# Substitutions in a nanobody against a MerR family regulator

The target was a MerR family transcriptional regulator from an unclassified Phenylobacterium, possibly just one domain of the protein. The site lay on helices toward its C-terminus, where charged and hydrophobic side chains mingle.

Target sequence: MSASPEFSLTQLSRTYGVTPRAIRHYDDVGLIKPHRNRANRRRLDLAERDRLLFILRLREAGLGLGEISRIVAVGRRHGPSEQLARACDALSDRIVDLECALPPKPASVEAAVSVLKALETEMAA

Starting nanobody (VHH), the binder: DVQLQASGGGSVQAGGSLRLSCVASQNDVFRYLAGWYRQVPGSQRERVALIIIRSINYAGSVEGRFTISRDNAKNSIYLQMNNLKPEDSAVYYCRAWYDGSYWGQGTQVTVSS

Co-folded model of the target and the binder:
């Protein structure tokens, strides 16, 4: 018997280091769309789990929730390819801002570049 | 390890052109993020141009005059510099982000009045 994967907030928190409070906040502001199981607890399907991971990667790169919300909205309306393209554009702008910052923030640049590389690899696949 | 070799600098009169080249010792070094920076003695190194997977970004002072490009087959990036001004005089450095950050050794550009 096979079943579609579902993820509890506790599983996601343990695996990815995000707090259940943060996940609930992302739901509250419309960044993710969990469903409720028979016990009325939030569950993410595979697609929403992947969206959460995407949000977390952009947060790691230093993007604000407002920018991330715009990117996710593009993804919901136009699909994952457009979402990735918009995210890569936002990361490019972030890298430029960081390179122009005084004093220099090399660790922040490295974080944003690392996320950009990961997204480009996904886009090229 | 990854090595970047910059070349193409020289002396030119104002209004002239130069083309800088930077070759990497390995494939895909310039694949994701690469750029050109410049430094005048006594000043901090400044961004001139970045080439990113899907976009290009220029410093405002060079936009319209400089063009960055990439040739993956030759493991190279270039900076075409047109309508050069004395304030463009600097040591120009290429940079790549690969498995770390790498810099070329620099190439001197001197623009005389």
């Amino acid at each position: 018997m096979s079943a579609s994967p579902e993820f509890s907030l506790t599983q996601l928190s343990r695996t990815y280091g995000v707090t259940p409070r943060a996940i609930r906040h992302y739901d509250d502001v419309g960044l993710i769309k969990p469903h409720r199981n028979r016990a009325n607890r939030r569950r993410l399907d595979l697609a929403e789990r992947d969206r959460l991971l995407f949000i977390l990667r952009l947060r790691e790169a230093g993007l604000g929730l407002g920018e991330i919300s715009r990117i996710v909205a593009v993804g919901r309306r136009h699909g994952p390819s457009e979402q990735l393209a918009r995210a890569c554009d936002a990361l490019s702008d972030r890298i430029v801002d960081l390179e122009c910052a005084l004093p220099p923030k090399p660790a922040s640049v490295e974080a944003a570049v690392s996320v950009l590389k990961a997204l480009e690899t996904e886009m090229a696949a | 390890d990854v090595q970047l070799q910059a070349s193409g600098g020289g002396s030119v009169q104002a209004g002239g052109s130069l083309r800088l080249s930077c070759v990497a010792s390995q494939n895909d070094v310039f694949r994701y993020l690469a750029g050109w920076y410049r430094q005048v003695p006594g000043s901090q190194r400044e961004r001139v141009a970045l080439i990113i997977i899907r976009s290009i970004n220029y410093a405002g002072s060079v936009e319209g005059r400089f063009t960055i490009s990439r040739d993956n087959a030759k493991n190279s990036i270039y900076l075409q510099m047109n309508n050069l001004k004395p304030e463009d005089s600097a040591v120009y450095y290429c940079r790549a982000w690969y498995d770390g950050s790498y810099w070329g050794q620099g190439t001197q550009v001197t623009v005389s009045s």

Residues are numbered sequentially along each chain, not by an antibody scheme. All structures and binding outcomes were computed from models of the complex, not measured. Each candidate carried one substitution in the binder and was compared with the current lead, initially the starting design, which had no reliable pose on the target.

## Candidate 1: L50W

L50W put a bulky indole in place of Leu50 in CDR2, whose contacts could not yet be assigned. The substitution was expected to weaken binding and was dropped. The variant also lacked a dependable pose, so the models offered no structural explanation.

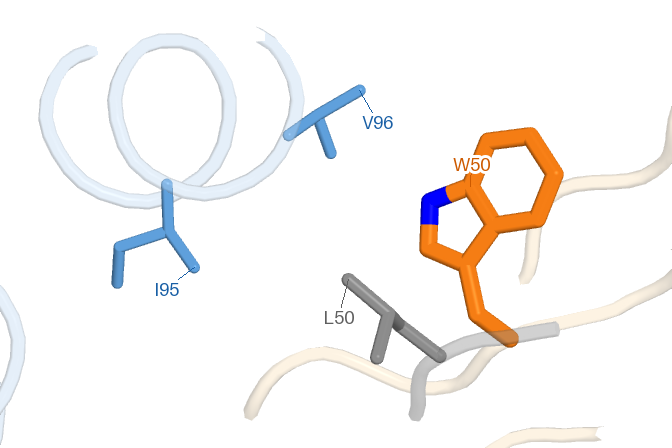
L50W near target Ile95 and Val96, with the old side chain gray, the new one orange and target residues blue. The close-ups each come from a single predicted structure, whose polar contacts are dashed; the discussion ignores those that don't recur across predictions.

## Candidate 2: R54Y

R54Y exchanged Arg54 of CDR2, likewise without assignable partners, for an aromatic residue. In predicted binding, this was neither a gain nor a loss. Tyr54 rested against target Cys88, but that contact apparently brought no net benefit, and the arginine stayed.

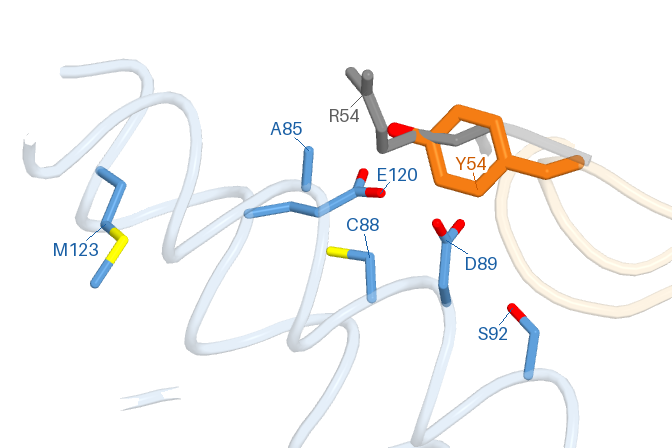
R54Y with nearby target residues, including Cys88, Asp89 and Ser92.

## Candidate 3: S55R

S55R placed a long, positively charged side chain at Ser55 in CDR2, another residue with no established contacts. The variant was a keeper, predicted to bind better, and became the current lead.

The complex now had a credible pose, in which Arg55 lay against target Asp89 and Ser92 and formed salt bridges with Asp89 and Asp93. Pairing with these aspartates, one helical turn apart, plausibly helped settle the loop.

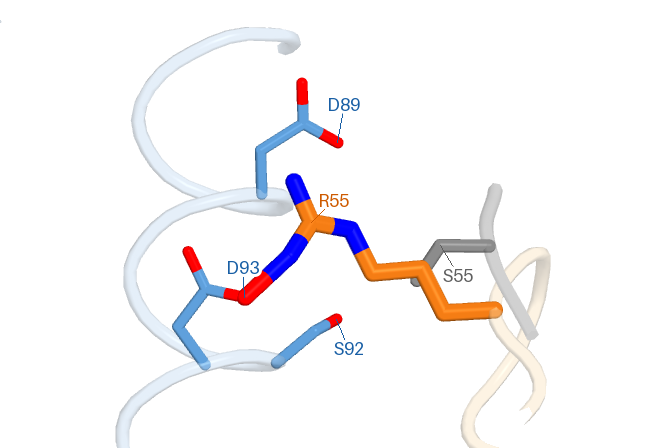
S55R beside target Asp89, Ser92 and Asp93.

## Candidate 4: S101T

S101T added a methyl group to Ser101 in CDR3, which had no persistent contact with the target. With this substitution, recognition was predicted to improve, and it was carried forward. Thr101 formed a hydrogen bond to target Glu110. Serine has a hydroxyl too, so the likely difference was that threonine's branching held it in a more useful orientation.

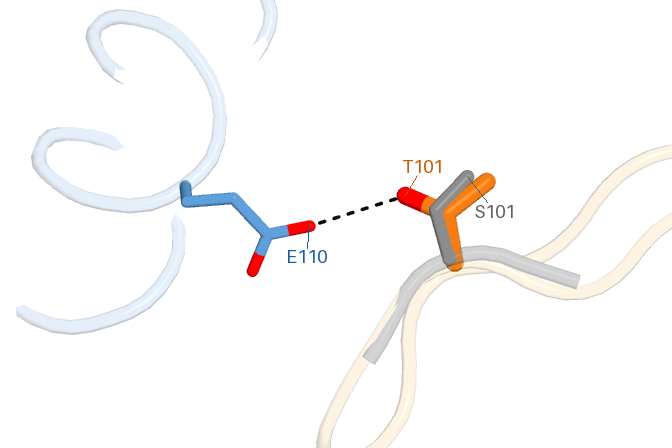
S101T beside target Glu110.

## Candidate 5: R95Q

R95Q removed the charge from Arg95, at the base of CDR3, which formed a salt bridge with target Glu99. Set against the current lead, the variant was modelled as a far weaker binder and was discarded. It no longer docked convincingly. Glutamine is shorter and neutral, so the result suggested that the ion pair helped anchor the whole interface.

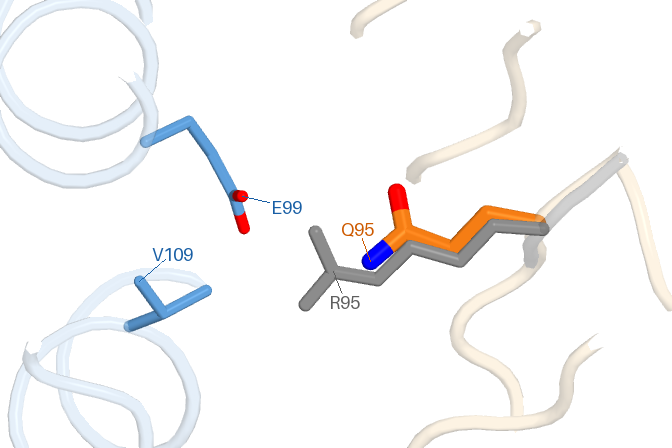
R95Q with target Glu99 and Val109.

## Candidate 6: V29I

V29I slightly enlarged Val29 in CDR1, which made no lasting contact with the target. Predicted binding came out on par with the current lead, and valine was retained. Ile29 found no steady partner either, as befits a position outside the interface. The salt bridge from binder Arg54 to target Asp89 disappeared, at no evident cost.

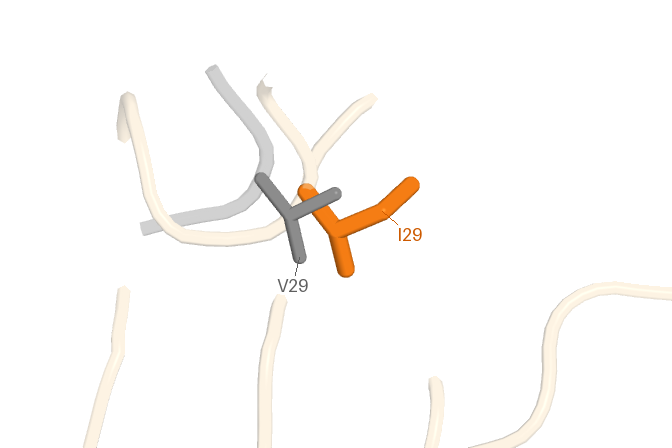
V29I, with no target residue close enough to be drawn.

## Candidate 7: W97D

W97D put a small acid in place of Trp97 in CDR3, which hydrogen-bonded to target Glu110 and packed against Glu110, Val113, Ser114 and Lys117. The substitution was expected to weaken binding sharply and was rejected. No trustworthy pose remained. Aspartate probably both gave up the broad contact surface and brought a negative charge too near Glu110.

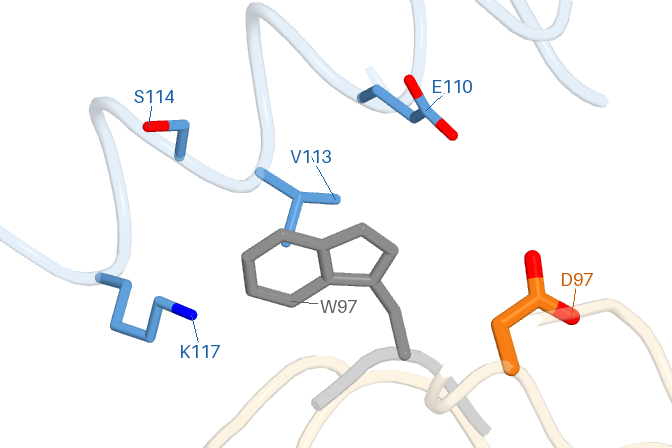
W97D facing target Glu110, Val113, Ser114 and Lys117.

## Candidate 8: Y32E

Y32E introduced an acid at Tyr32 in CDR1, whose side chain leaned on target Lys117. For predicted binding, it was neither a step forward nor a step back, and it was not adopted.

Glu32 formed a salt bridge with Lys117 and touched target Val113, and the pose shifted. Binder Leu33, Arg47 and Arg55 gained contacts with target Glu99, Val96 and Cys88, respectively. Meanwhile, binder Ile52 left target Ser92 and Val96, and binder Arg54 lost its bridge to Asp89. The gains and losses seemed to cancel.

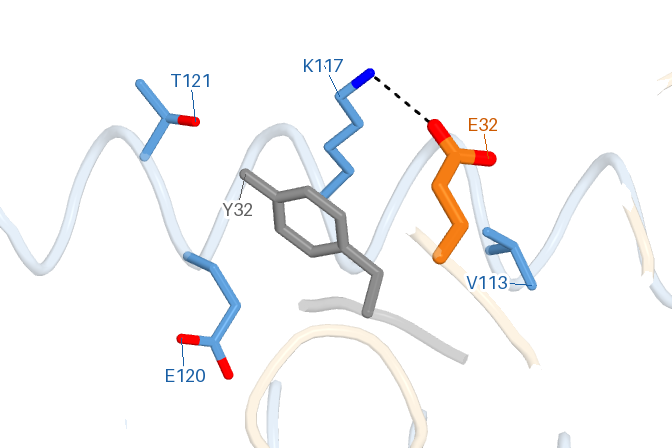
Y32E with target Val113, Lys117, Glu120 and Thr121.

## Candidate 9: I52V

I52V trimmed one carbon from Ile52 in CDR2, which sat against target Ser92, Ile95 and Val96. This variant was computed to bind better and took over as the current lead. Val52 touched the same residues, so the contacts alone did not explain the gain. Perhaps the smaller side chain, still beta-branched, fitted this largely hydrophobic patch with less crowding.

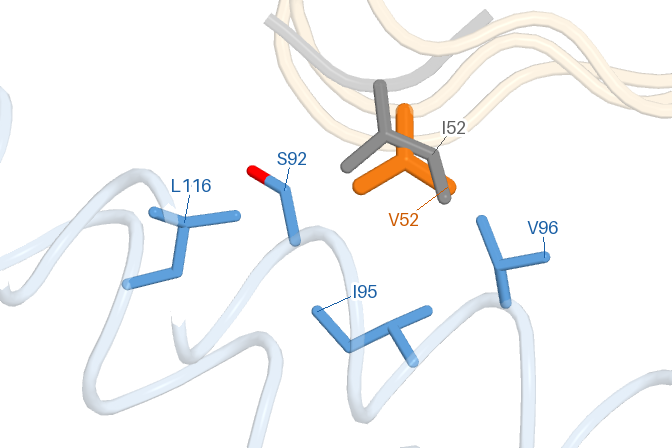
I52V against target Ser92, Ile95, Val96 and Leu116.

## Candidate 10: W97L

W97L made binder Trp97 aliphatic, removing the indole that hydrogen-bonded to target Glu110 and spanned the helix from there to Lys117. Recognition was predicted to deteriorate, so tryptophan stayed.

Leu97 packed against target Val109, Glu110 and Val113, but made no hydrogen bond and did not reach Ser114 or Lys117. Binder Val52 also lost touch with target Val96. Hydrophobicity alone appeared insufficient at this partly polar spot.

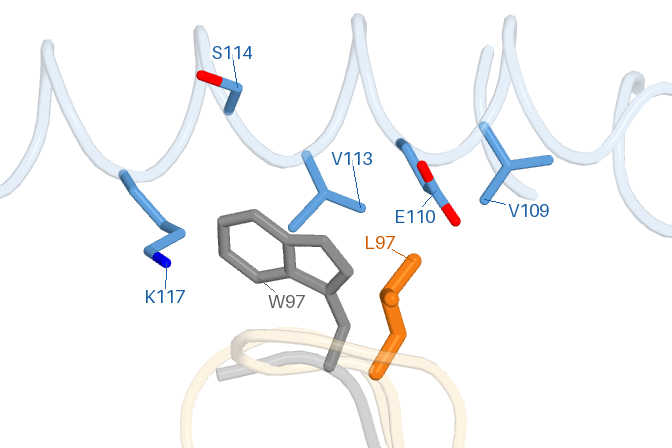
W97L with target Val109, Glu110, Val113, Ser114 and Lys117.

## Candidate 11: V52K

V52K brought a positive charge to binder Val52, which nestled against target Ser92, Ile95 and Val96. Compared with the current lead, the variant was a much weaker binder in the models and was set aside.

Lys52 kept Ser92 and bridged to target Asp93, but abandoned Ile95 and Val96, and the pose moved. Binder Leu33 picked up target Ser92 and Ile95, and binder Ile53 reached Cys88. However, binder Tyr37 and Leu50 both lost target Glu99, and Arg55 lost its bridge to Asp93. The new ion pair seemed a poor trade for the original seating.

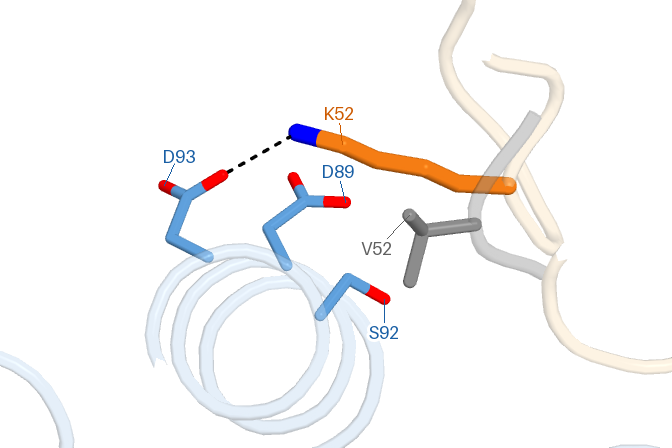
V52K near target Asp89, Ser92 and Asp93, with the old binder laid onto the new pose.

## Candidate 12: W97Q

W97Q substituted a neutral amide for binder Trp97, with its hydrogen bond to target Glu110 and its packing along that helix. Binding was predicted to be about level with the current lead, which stayed in place.

Gln97 packed only against target Glu110 and Val113. Binder Tyr32 gained a hydrogen bond to target Glu120, binder Leu33 met Ile95, and binder Tyr98 exchanged its backbone hydrogen bond to Lys117 for packing. These adjustments may have compensated, and an uncharged polar group may suit the neighborhood of Glu110 better than leucine or aspartate.

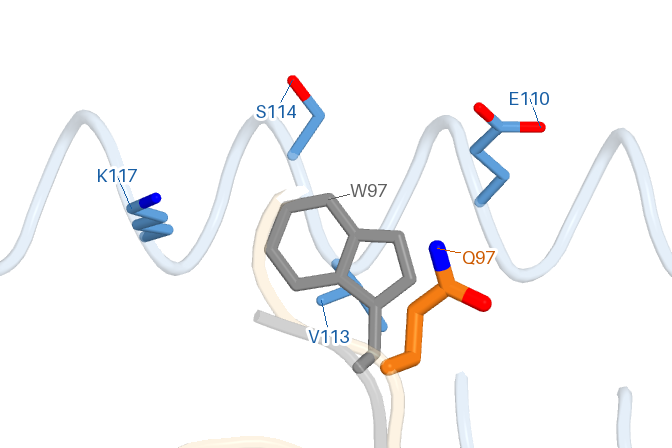
W97Q facing target Glu110, Val113, Ser114 and Lys117.

## Candidate 13: V52R

V52R placed arginine where binder Val52 met target Ser92, Ile95 and Val96. It was expected to weaken binding severely and was not kept. The models could not place this variant with confidence. As with lysine, a long, charged side chain probably could not be accommodated on the hydrophobic patch.

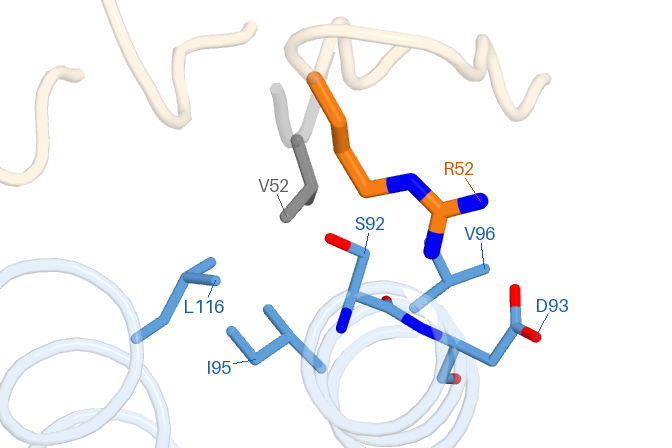
V52R near target Ser92, Asp93, Ile95, Val96 and Leu116, with the variant laid onto the earlier design's pose.

## Candidate 14: R55Y

R55Y replaced binder Arg55, which lay against target Asp89 and formed salt bridges with Asp89 and Asp93. In predicted binding, this was a step backward, and it was dropped. Tyr55 packed against Asp89 and Ser92 without any ion pair, and binder Val52 slipped off target Val96. The rigid ring may have disturbed the loop's fit while offering nothing to replace the charge.

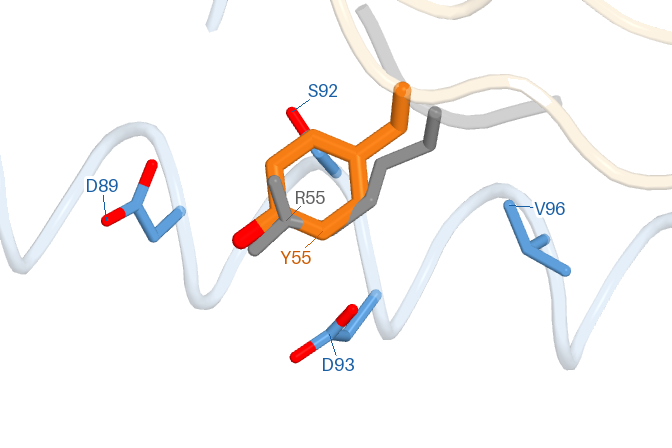
R55Y with target Asp89, Ser92, Asp93 and Val96.

## Candidate 15: R55V

R55V exchanged the same binder arginine, paired with target Asp89 and Asp93, for a small hydrophobic residue. The prediction was no gain and no loss, so arginine remained. Val55 touched only target Ser92. The salt bridges thus appeared dispensable in this background, and tyrosine's penalty more likely reflected bulk or shape than lost charge alone.

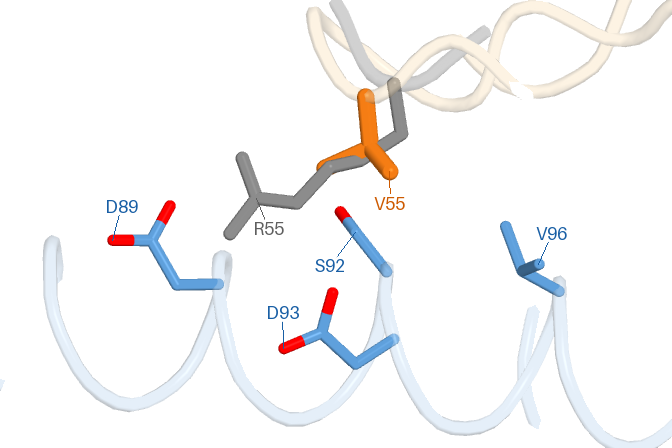
R55V with target Asp89, Ser92, Asp93 and Val96.

## Candidate 16: G100H

G100H added an imidazole side chain at Gly100 in CDR3, which only grazed target Glu110. Recognition was predicted to continue essentially unaltered, and glycine was retained. His100 made equally marginal contact with Glu110, suggesting a peripheral position with room to spare but little to grip.

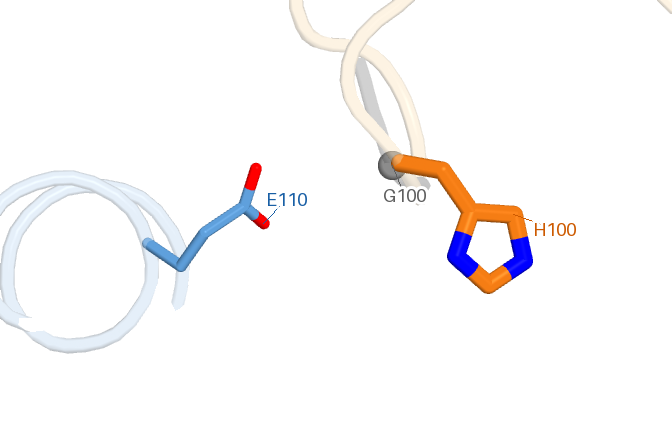
G100H near target Glu110.

## Candidate 17: I53L

I53L moved the branch point of Ile53 in CDR2, which packed against target Leu116 and Glu120. Against the current lead, the variant was a stronger binder by prediction, and it was carried forward. Leu53 had the same partners, leaving the reason uncertain. Its shape may have better matched Leu116 and the aliphatic stem of Glu120.

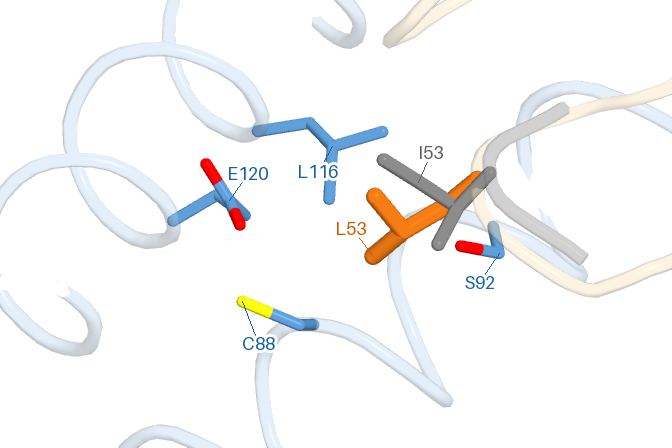
I53L with target Cys88, Ser92, Leu116 and Glu120.

## Candidate 18: V52L

V52L lengthened binder Val52, keeping it hydrophobic at its contact with target Ser92, Ile95 and Val96. The computed binding was far looser than that of the current lead, and the substitution was rejected.

Leu52 kept Ser92 and Ile95 but traded Val96 for target Leu116. Binder Leu33 gained target Ile95, while binder Trp97 gained Val109 but lost Val113, Ser114 and its hydrogen bond to Glu110. Since isoleucine had been tolerated earlier, leucine's branching probably mattered more than its volume, with the misfit spreading to CDR3.

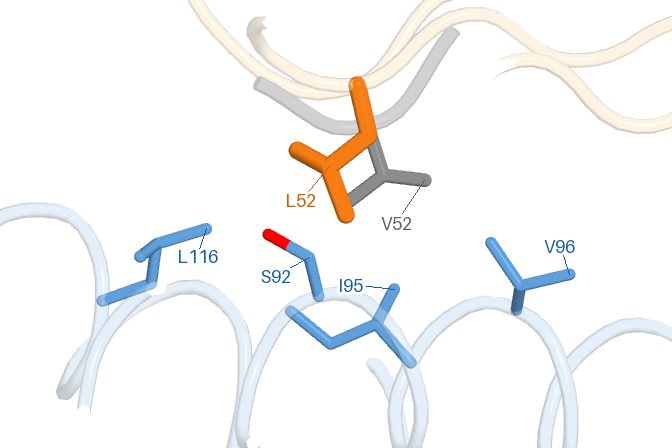
V52L against target Ser92, Ile95, Val96 and Leu116.

## The final design and what the target wants

The best design was candidate 17, combining S55R, S101T, I52V and I53L. It was predicted to bind far better than the start, with a confidently modelled interface.

Final sequence: DVQLQASGGGSVQAGGSLRLSCVASQNDVFRYLAGWYRQVPGSQRERVALIVLRRINYAGSVEGRFTISRDNAKNSIYLQMNNLKPEDSAVYYCRAWYDGTYWGQGTQVTVSS

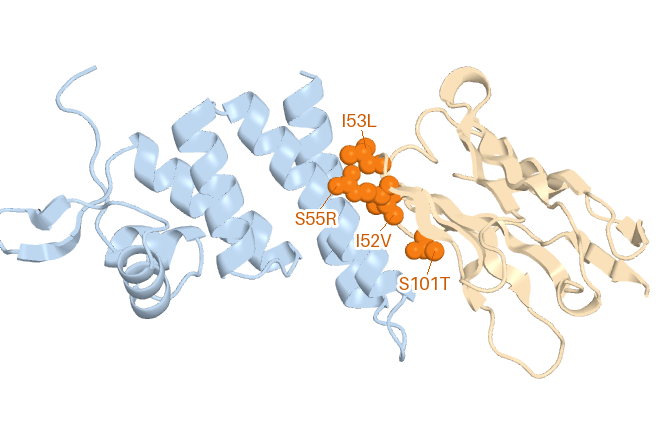
The whole final complex, with the target pale blue, the binder pale orange and side chains that differ from the start as orange spheres.

The predictions favored precise hydrophobic packing surrounded by polar partners for the target's acids. In CDR2, position 52 did best with a small, beta-branched valine against target Ser92, Ile95 and Val96, and position 53 with leucine against Leu116 and Glu120. Arginine at 55 suited target Asp89 and Asp93, although valine served about as well.

In CDR3, the models favored Arg95 opposite target Glu99 and threonine at 101 for a hydrogen bond to Glu110. Position 97 preferred a neutral side chain capable of hydrogen bonding, either tryptophan or glutamine.

Other binder residues completed the final interface. Framework Tyr37 and CDR2 Leu50 met target Glu99, Arg31 and Tyr32 engaged Glu120, and Tyr32 and the Tyr98 backbone met Lys117. Leu33, Arg54 and Asn57 contacted target Val113, Asp89 and Val96, respectively. The substitutions tried at binder positions 29, 32, 54 and 100 made little difference.

The predictions argued most strongly against lysine, arginine or leucine at 52, loss of the arginine at 95, and aspartate at 97. They also disfavored leucine at 97, tyrosine at 55 and, in the starting design, tryptophan at 50. A new salt bridge was not enough to improve predicted binding when it came at the expense of the packing around position 52.